The target was an envelope stress response protein of the Asp23/Gls24 family, or possibly one domain of it. The site was a patch of beta strands and neighbouring loops, with a little helix at one side.

Target sequence: MNKGLINNNFGQVRISGEVIAMYAGLQAVECFGIVGMAAINMRDGLVRLLKRDSLSKGISVNIIDNKVSIDFHVIVSYGVSIMAVSDNLMTSVKYKVEKFSGMQVDKINVFVEGVRVID

The binder was a 126-residue nanobody, which began as: EVQLQASGGGLVQAGGSLRLSCAASGRTISTLNMAWFRQAPGKEREFVTAIWANGNKKSYTDSVKGRFTISRDNAKNTVYLEMNSLKPEDTAVYYCATKDIVGDVVSLRSSGYDYWGQGTQVTVSS

A model of the two together, with the target as the first chain:
Amino acid sequence: MNKGLINNNFGQVRISGEVIAMYAGLQAVECFGIVGMAAINMRDGLVRLLKRDSLSKGISVNIIDNKVSIDFHVIVSYGVSIMAVSDNLMTSVKYKVEKFSGMQVDKINVFVEGVRVID
Amino acid sequence: EVQLQASGGGLVQAGGSLRLSCAASGRTISTLNMAWFRQAPGKEREFVTAIWANGNKKSYTDSVKGRFTISRDNAKNTVYLEMNSLKPEDTAVYYCATKDIVGDVVSLRSSGYDYWGQGTQVTVSS
């Protein structure tokens, strides 16, 4: 089921996958070398950079038994090491999402969709 | 409409070199982002390198960085891939690809390209 359920002394907190996706996206774009999240237009195949209010459209979140899996679709900067950028993204977002949500992050996949030359 | 023809593959020993060519027709390459992909048996087609239309900016997958060089010759309407220090894991069919629109983003996915060459086999023996 794509929501987290956290009980406390006062009741229950429900955390949607969409909230996790937007939060994860906001943290991801602060990582060095990440230009932003990618939207893929299936008709023309063009990799398009998502605006900050739409970052979750490039992120898939699956929550099962309060365990979170996140797929990022990203555009990276020209000149960076894709592996180094991806490793840093995974480490940073895992930590931040776990603190934010109180749920364990089991898996993060990073799909590097394109490289952008920034003038 | 763009047509691409890749050539220059062959059998080479580890540590050797090859130069691949991708000749284009139907449109000038000076206005196109051009990319090389490769596909080893039983594996998905993977990004190798690209050159942007608007200058000589180039991107390389980490496993080939420092060994492969992409370049273009606008007068011959041809893109080249110089492959040095070849390793057995470089063995694959190499494809050149492009898309009919210019952008500042090069796709690292094969689905981001509309026009493909037929490929040229590169085999690196140990």

Residues are numbered sequentially along each chain, without an antibody numbering scheme. All structures and binding outcomes here came from a prediction model, and none was measured in an experiment.

In the starting model, the binder's CDR3 ran alongside target residues 113 to 117. Binder D104, V106 and L108 made backbone hydrogen bonds with target V117, V115 and E113, respectively, while salt bridges joined binder D104 to target R116 and binder R109 to target E113. Earlier in CDR3, K99 hydrogen bonded to the backbone of target D44. From CDR2, W52 and K57 lay against target Y78 and V117. Every substitution below was made in the binder.

Round 1 combined K57R in CDR2 with D104G and L108R in CDR3, and predicted binding worsened sharply. The model could not place this variant reliably, so only the old contacts offered clues. D104G removed the charge that had paired with target R116, and L108R put a long, charged side chain where leucine had rested on target residues V112 to V115. Either could have been costly, but the three substitutions could not be separated. The starting design was kept.

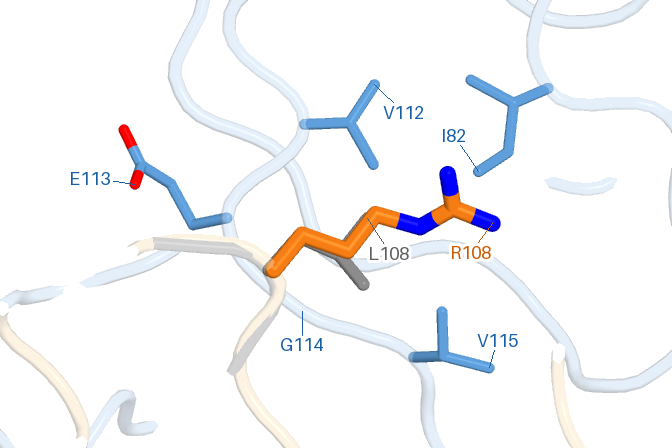
L108R laid onto the earlier design's pose, with the old side chain in gray, the new one in orange, and target I82 and V112 to V115 in blue. These views use one predicted model apiece and draw its polar contacts as dashes; the text follows the consensus of the predictions, so the two can differ.

Round 2 tried S59M in CDR2, and predicted affinity went up. Serine had only grazed target V115, whereas methionine packed against it. A longer, nonpolar side chain reaching a hydrophobic neighbour was the likely benefit. Elsewhere, binder K99 gained packing with target L46, and binder V105 lost its packing with target V47. S59M was carried forward.

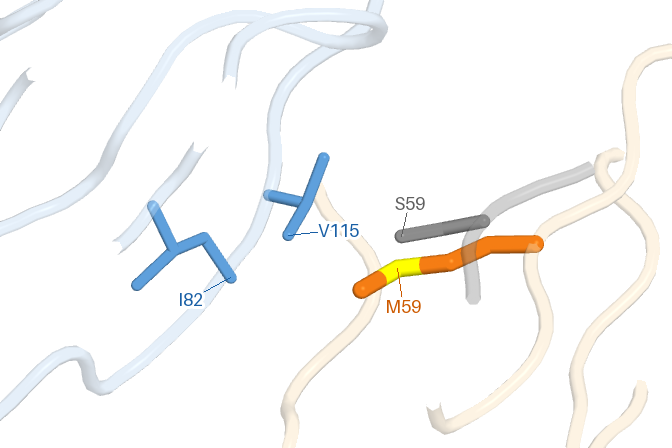
S59M beside target I82 and V115.

For D104N and V105I, paired in CDR3 in round 3, the model expected binding to rise. Asparagine gave up the salt bridge with target R116 but still lay against it. It also kept the backbone pairing with target V117, adding packing and another hydrogen bond there. Isoleucine touched target G114 and R116, as valine had, but lost valine's packing with I75. The closer engagement of target V117 may have outweighed the lost charge pair, though neither substitution was tested alone. Both were kept.

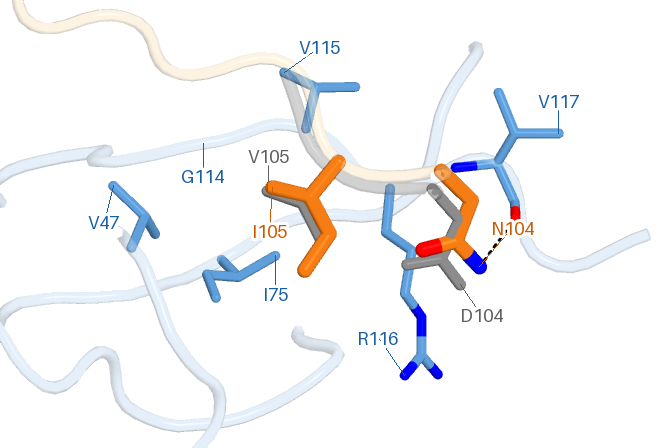
D104N and V105I with target V47, I75 and G114 to V117.

Once G112N was made in CDR3 in round 4, the binder was predicted to grip about as tightly as the best design so far. Glycine had brushed target G45, and asparagine settled against both G45 and V47. Binder K99 and I105 also gained contacts, while binder L108 lost its packing with target V115. The gains and the loss may have cancelled, and G112N was dropped.

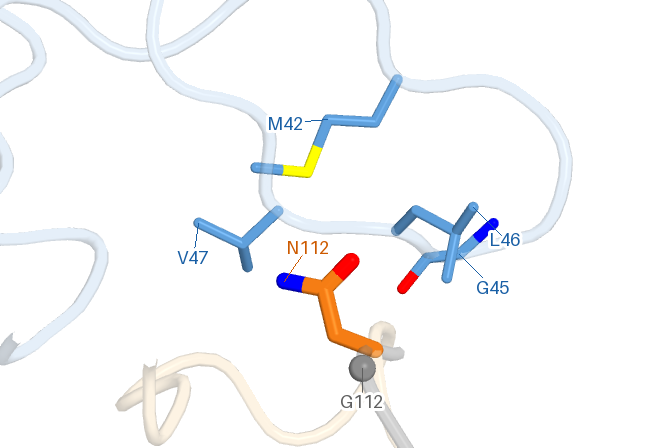
G112N near target M42, G45, L46 and V47.

Round 5 set W52G, M59F and V102D against the best design so far, and computed binding was better. In CDR2, removing the tryptophan gave up its packing against target Y78, V115 and V117. Phenylalanine at 59, however, reached target V76, Y78 and I82 as well as V115, so its ring may have taken over part of that job. CDR3 position 102 made no lasting contact before or after.

Other contacts shifted too. Binder K57 gained a salt bridge with target D119, and framework D62 engaged target I82. Binder K58 lost its hydrogen bond to target Y78, and binder N104 lost some contact with target R116 and V117. No single substitution could be credited, and all three went forward.

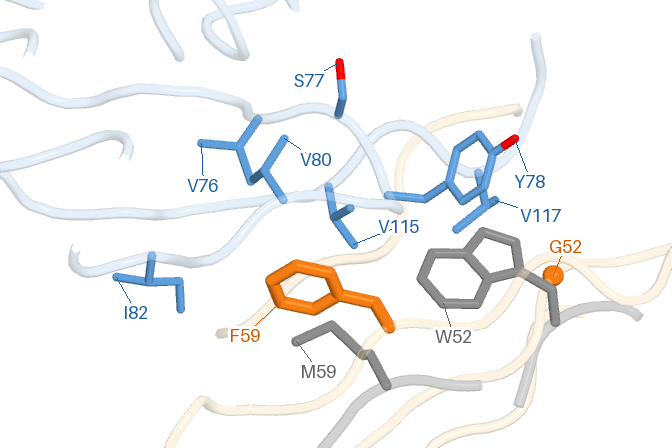
M59F and W52G among target V76, Y78, I82, V115 and V117.

In round 6, the model's output for S111E in CDR3 was impaired binding. Serine had only skimmed target G45, and glutamate made similarly faint contact with target D44 and G45. Bringing a negative charge near an aspartate may have been unfavourable, but the contacts gave little to go on. Serine stayed.

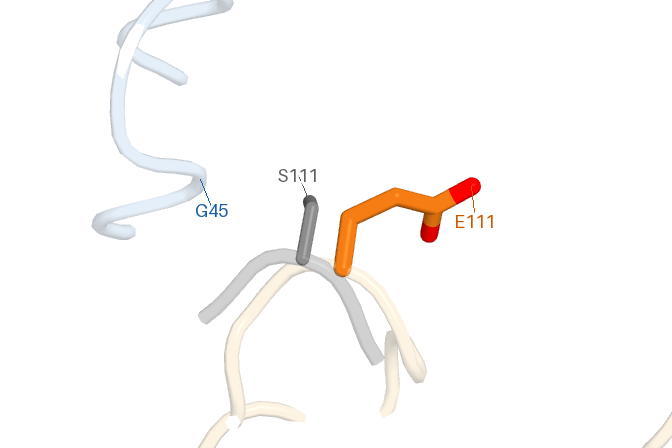
S111E next to target G45.

Round 7 tested S111G at the same position, and predicted binding worsened. Glycine also just brushed target D44 and G45, so the contacts did not explain the result, and charge repulsion could not account for both replacements. Perhaps serine helped maintain the shape of the loop. It was retained again.

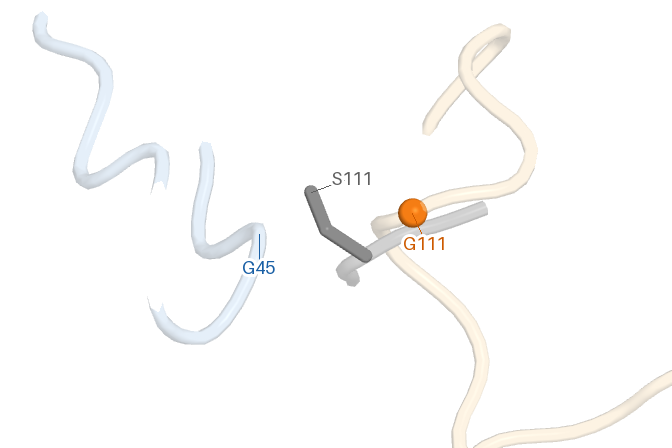
S111G next to target G45.

Round 8 paired G55R in CDR2 with S111E, and predicted affinity stayed about level. Glutamate made the same faint contacts as before, while arginine came just within reach of target D119, where glycine had made no steady contact. Since S111E alone had been worse, G55R appeared to offset it, possibly through charge attraction. Neither was adopted.

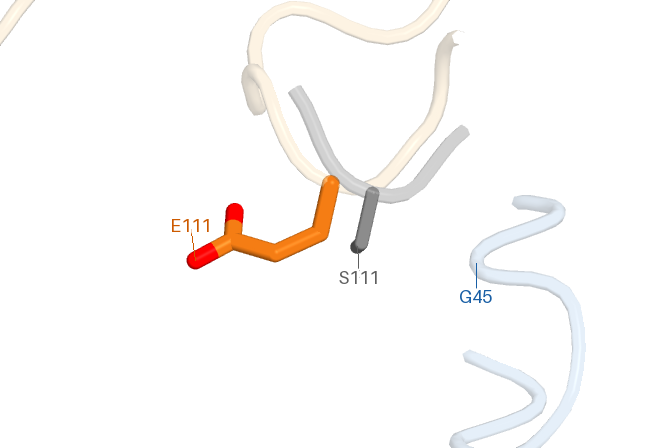
S111E in the double variant, with target G45.

For K99A in CDR3, in round 9, the model expected binding to fall steeply. Lysine had hydrogen bonded to the backbone of target D44 and packed against target L46, and alanine kept neither contact. Lysine offers a long hydrocarbon stem as well as a charged tip, and alanine was probably too short to reach this part of the target. K99 stayed.

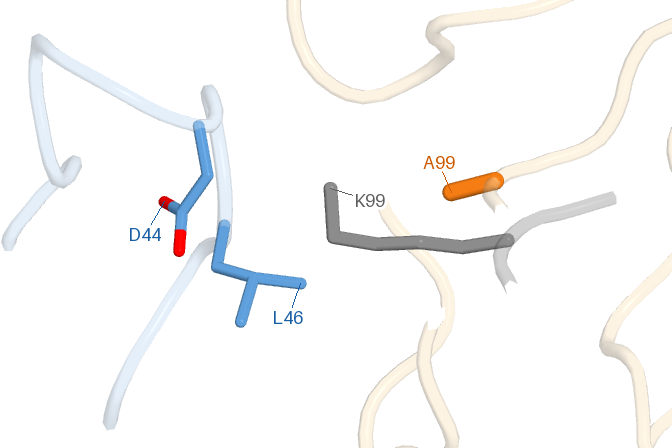
K99A with target D44 and L46.

Once K58R and F59W in CDR2 and S107V in CDR3 were made in round 10, the binder was predicted to grip far more loosely than the best design so far. No trustworthy pose emerged. Binder K58 and S107 had made only marginal contacts, whereas F59 had nestled among target V76, Y78, I82 and V115. Tryptophan may have been too bulky there, but the other substitutions could also have been responsible. All were discarded.

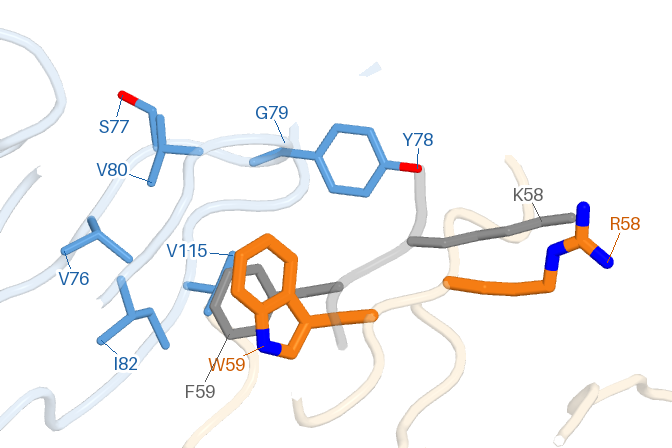
F59W and K58R with target V76 to V80, I82 and V115.

Round 11 compared K99P with the best design so far, and computed binding was far worse. Like alanine, proline lost the contacts with target D44 and L46. Proline also constrains the backbone, but the loss of lysine's reach was the simpler reading of both results. K99P was not kept.

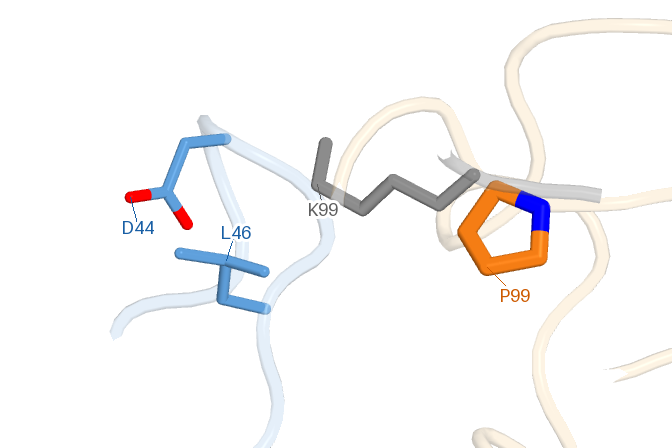
K99P with target D44 and L46.

In round 12, the prediction for K57L in CDR2 was severely impaired binding. Leucine preserved the packing against target Y78 and V117 and even added target I118. It could not, however, make lysine's hydrogen bond to target Y78 or its salt bridge with target D119. Extra hydrophobic contact was apparently a poor trade for those polar interactions, and lysine stayed.

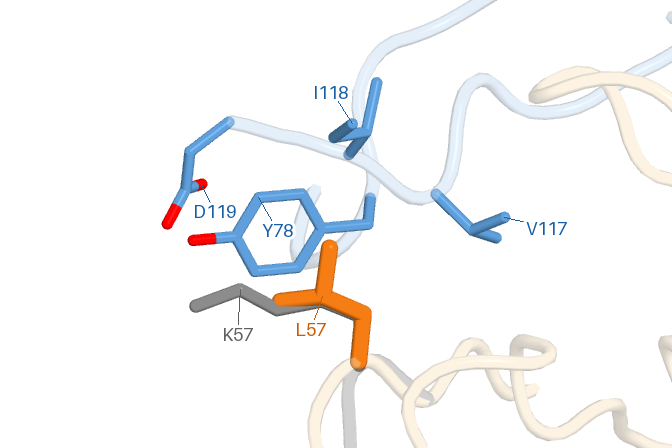
K57L beside target Y78, V117, I118 and D119.

Round 13 combined K58P in CDR2 with I105V in CDR3, and predicted binding worsened greatly. Proline made more contact with target Y78 than lysine had. Valine kept the packing that isoleucine now had with target V47, I75 and G114, but lost target R116. That loss may have mattered, or proline, which lacks a backbone NH, may have strained CDR2. The pair did not distinguish these explanations, and both substitutions were dropped.

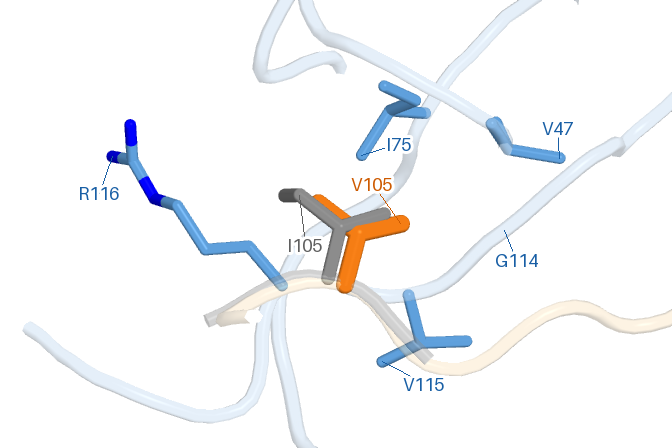
I105V among target V47, I75 and G114 to R116.

Round 14 tried F59H in CDR2, and predicted affinity went up. Histidine kept contact with target Y78, I82 and V115, lost V76, and gained G79 and V80, including a hydrogen bond to the G79 backbone. A ring that could both pack and hydrogen bond seemed well suited to this mix of hydrophobic side chains and accessible loop backbone. F59H was carried forward.

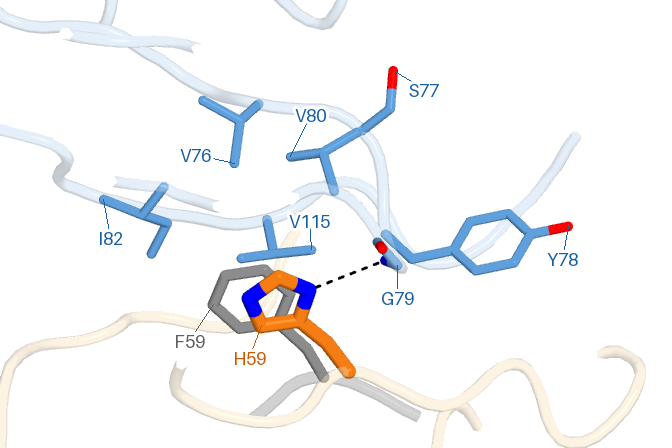
F59H with target V76 to V80, I82 and V115.

For K57D in CDR2 with K99I and L108G in CDR3, in round 15, the model expected binding to fall a long way. It found no reliable placement, so any explanation was inference. K57D reversed the charge facing target D119, K99I put a shorter, branched residue by target L46, and L108G removed the side chain lying along target V112 to V115. None was kept.

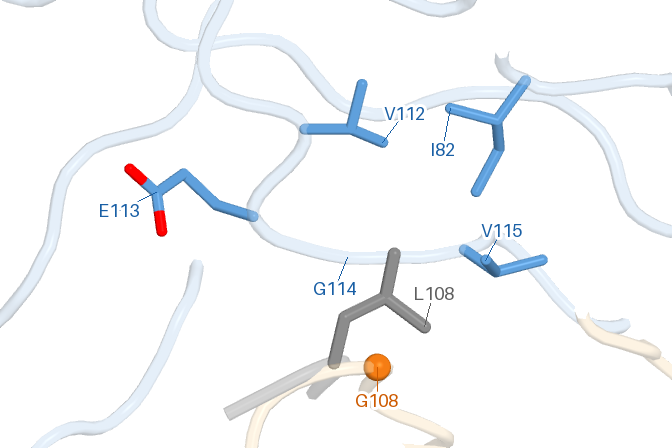
L108G laid onto the earlier design's pose, with target I82 and V112 to V115.

Once N104G was made in CDR3 in round 16, the binder was predicted to hold the target more loosely than the best design so far. The backbone hydrogen bond with target V117 survived, but asparagine's packing against target I118 disappeared. That loss, perhaps together with glycine's greater flexibility, could explain the drop. Asparagine stayed.

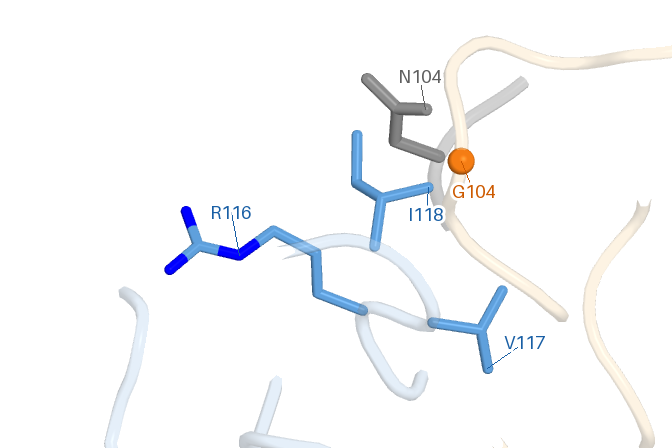
N104G beside target R116, V117 and I118.

Round 17 set G112Y in CDR3 against the best design so far, and computed binding was worse. Where glycine had grazed target G45, tyrosine packed against target G45 and L46. Meanwhile, binder V106 lost packing with target V115, and binder L108 lost it with target G114. As with asparagine, a side chain here seemed to gain local contact at the expense of the paired strand. Glycine was retained.

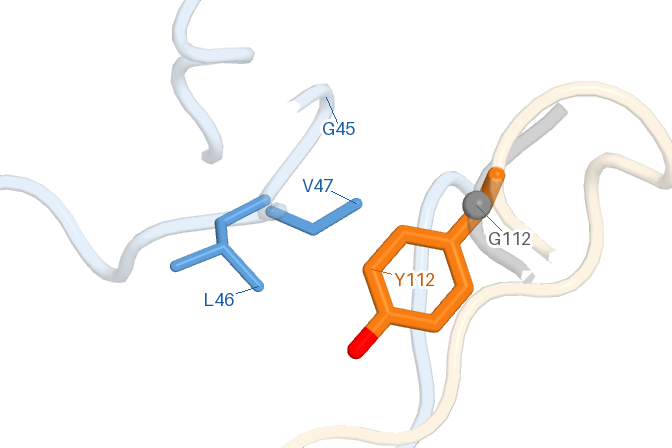
G112Y near target G45, L46 and V47.

The best design overall came from round 14 and carried W52G, S59H, V102D, D104N and V105I. It was predicted to bind far better than the starting nanobody, and its interface was modelled with confidence.

Final sequence: EVQLQASGGGLVQAGGSLRLSCAASGRTISTLNMAWFRQAPGKEREFVTAIGANGNKKHYTDSVKGRFTISRDNAKNTVYLEMNSLKPEDTAVYYCATKDIDGNIVSLRSSGYDYWGQGTQVTVSS

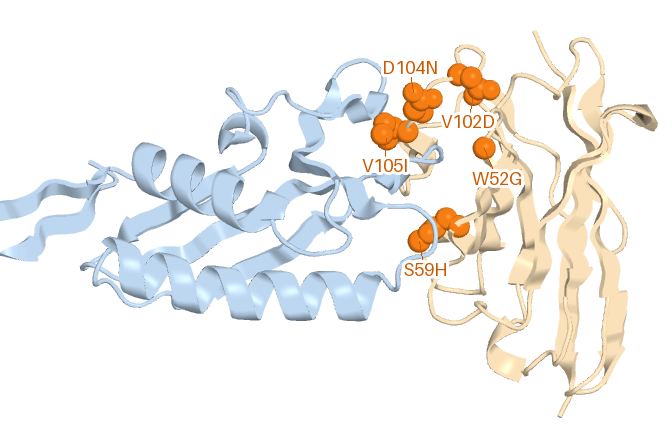
The final complex, with the target in pale blue, the binder in pale orange, and side chains that differ from the start as orange spheres.

Taken together, the predictions favored a CDR3 whose backbone at 104, 106 and 108 paired with target V117, V115 and E113. Asparagine suited binder position 104, hydrophobic I105, V106 and L108 covered the target strand and its neighbours, and binder R109 paired with target E113. They also favored two binder lysines: K99 for its reach to target L46, and K57 for packing against target Y78 and V117 while meeting the charge of D119. At binder position 59, the preference was for a compact ring able to hydrogen bond. Framework D62 and K65 added hydrogen bonds to target S81 to M83 and G79, respectively.

The predictions disfavored alanine or proline at binder position 99, leucine at 57, glycine at 104, glutamate or glycine alone at 111, and tyrosine at 112. Replacing L108, or introducing proline at 58 or tryptophan at 59, also looked risky, though these were only tried in combinations. Added packing was generally a poor bargain in these models when it cost the polar contacts of K57 or loosened CDR3 along the target strand.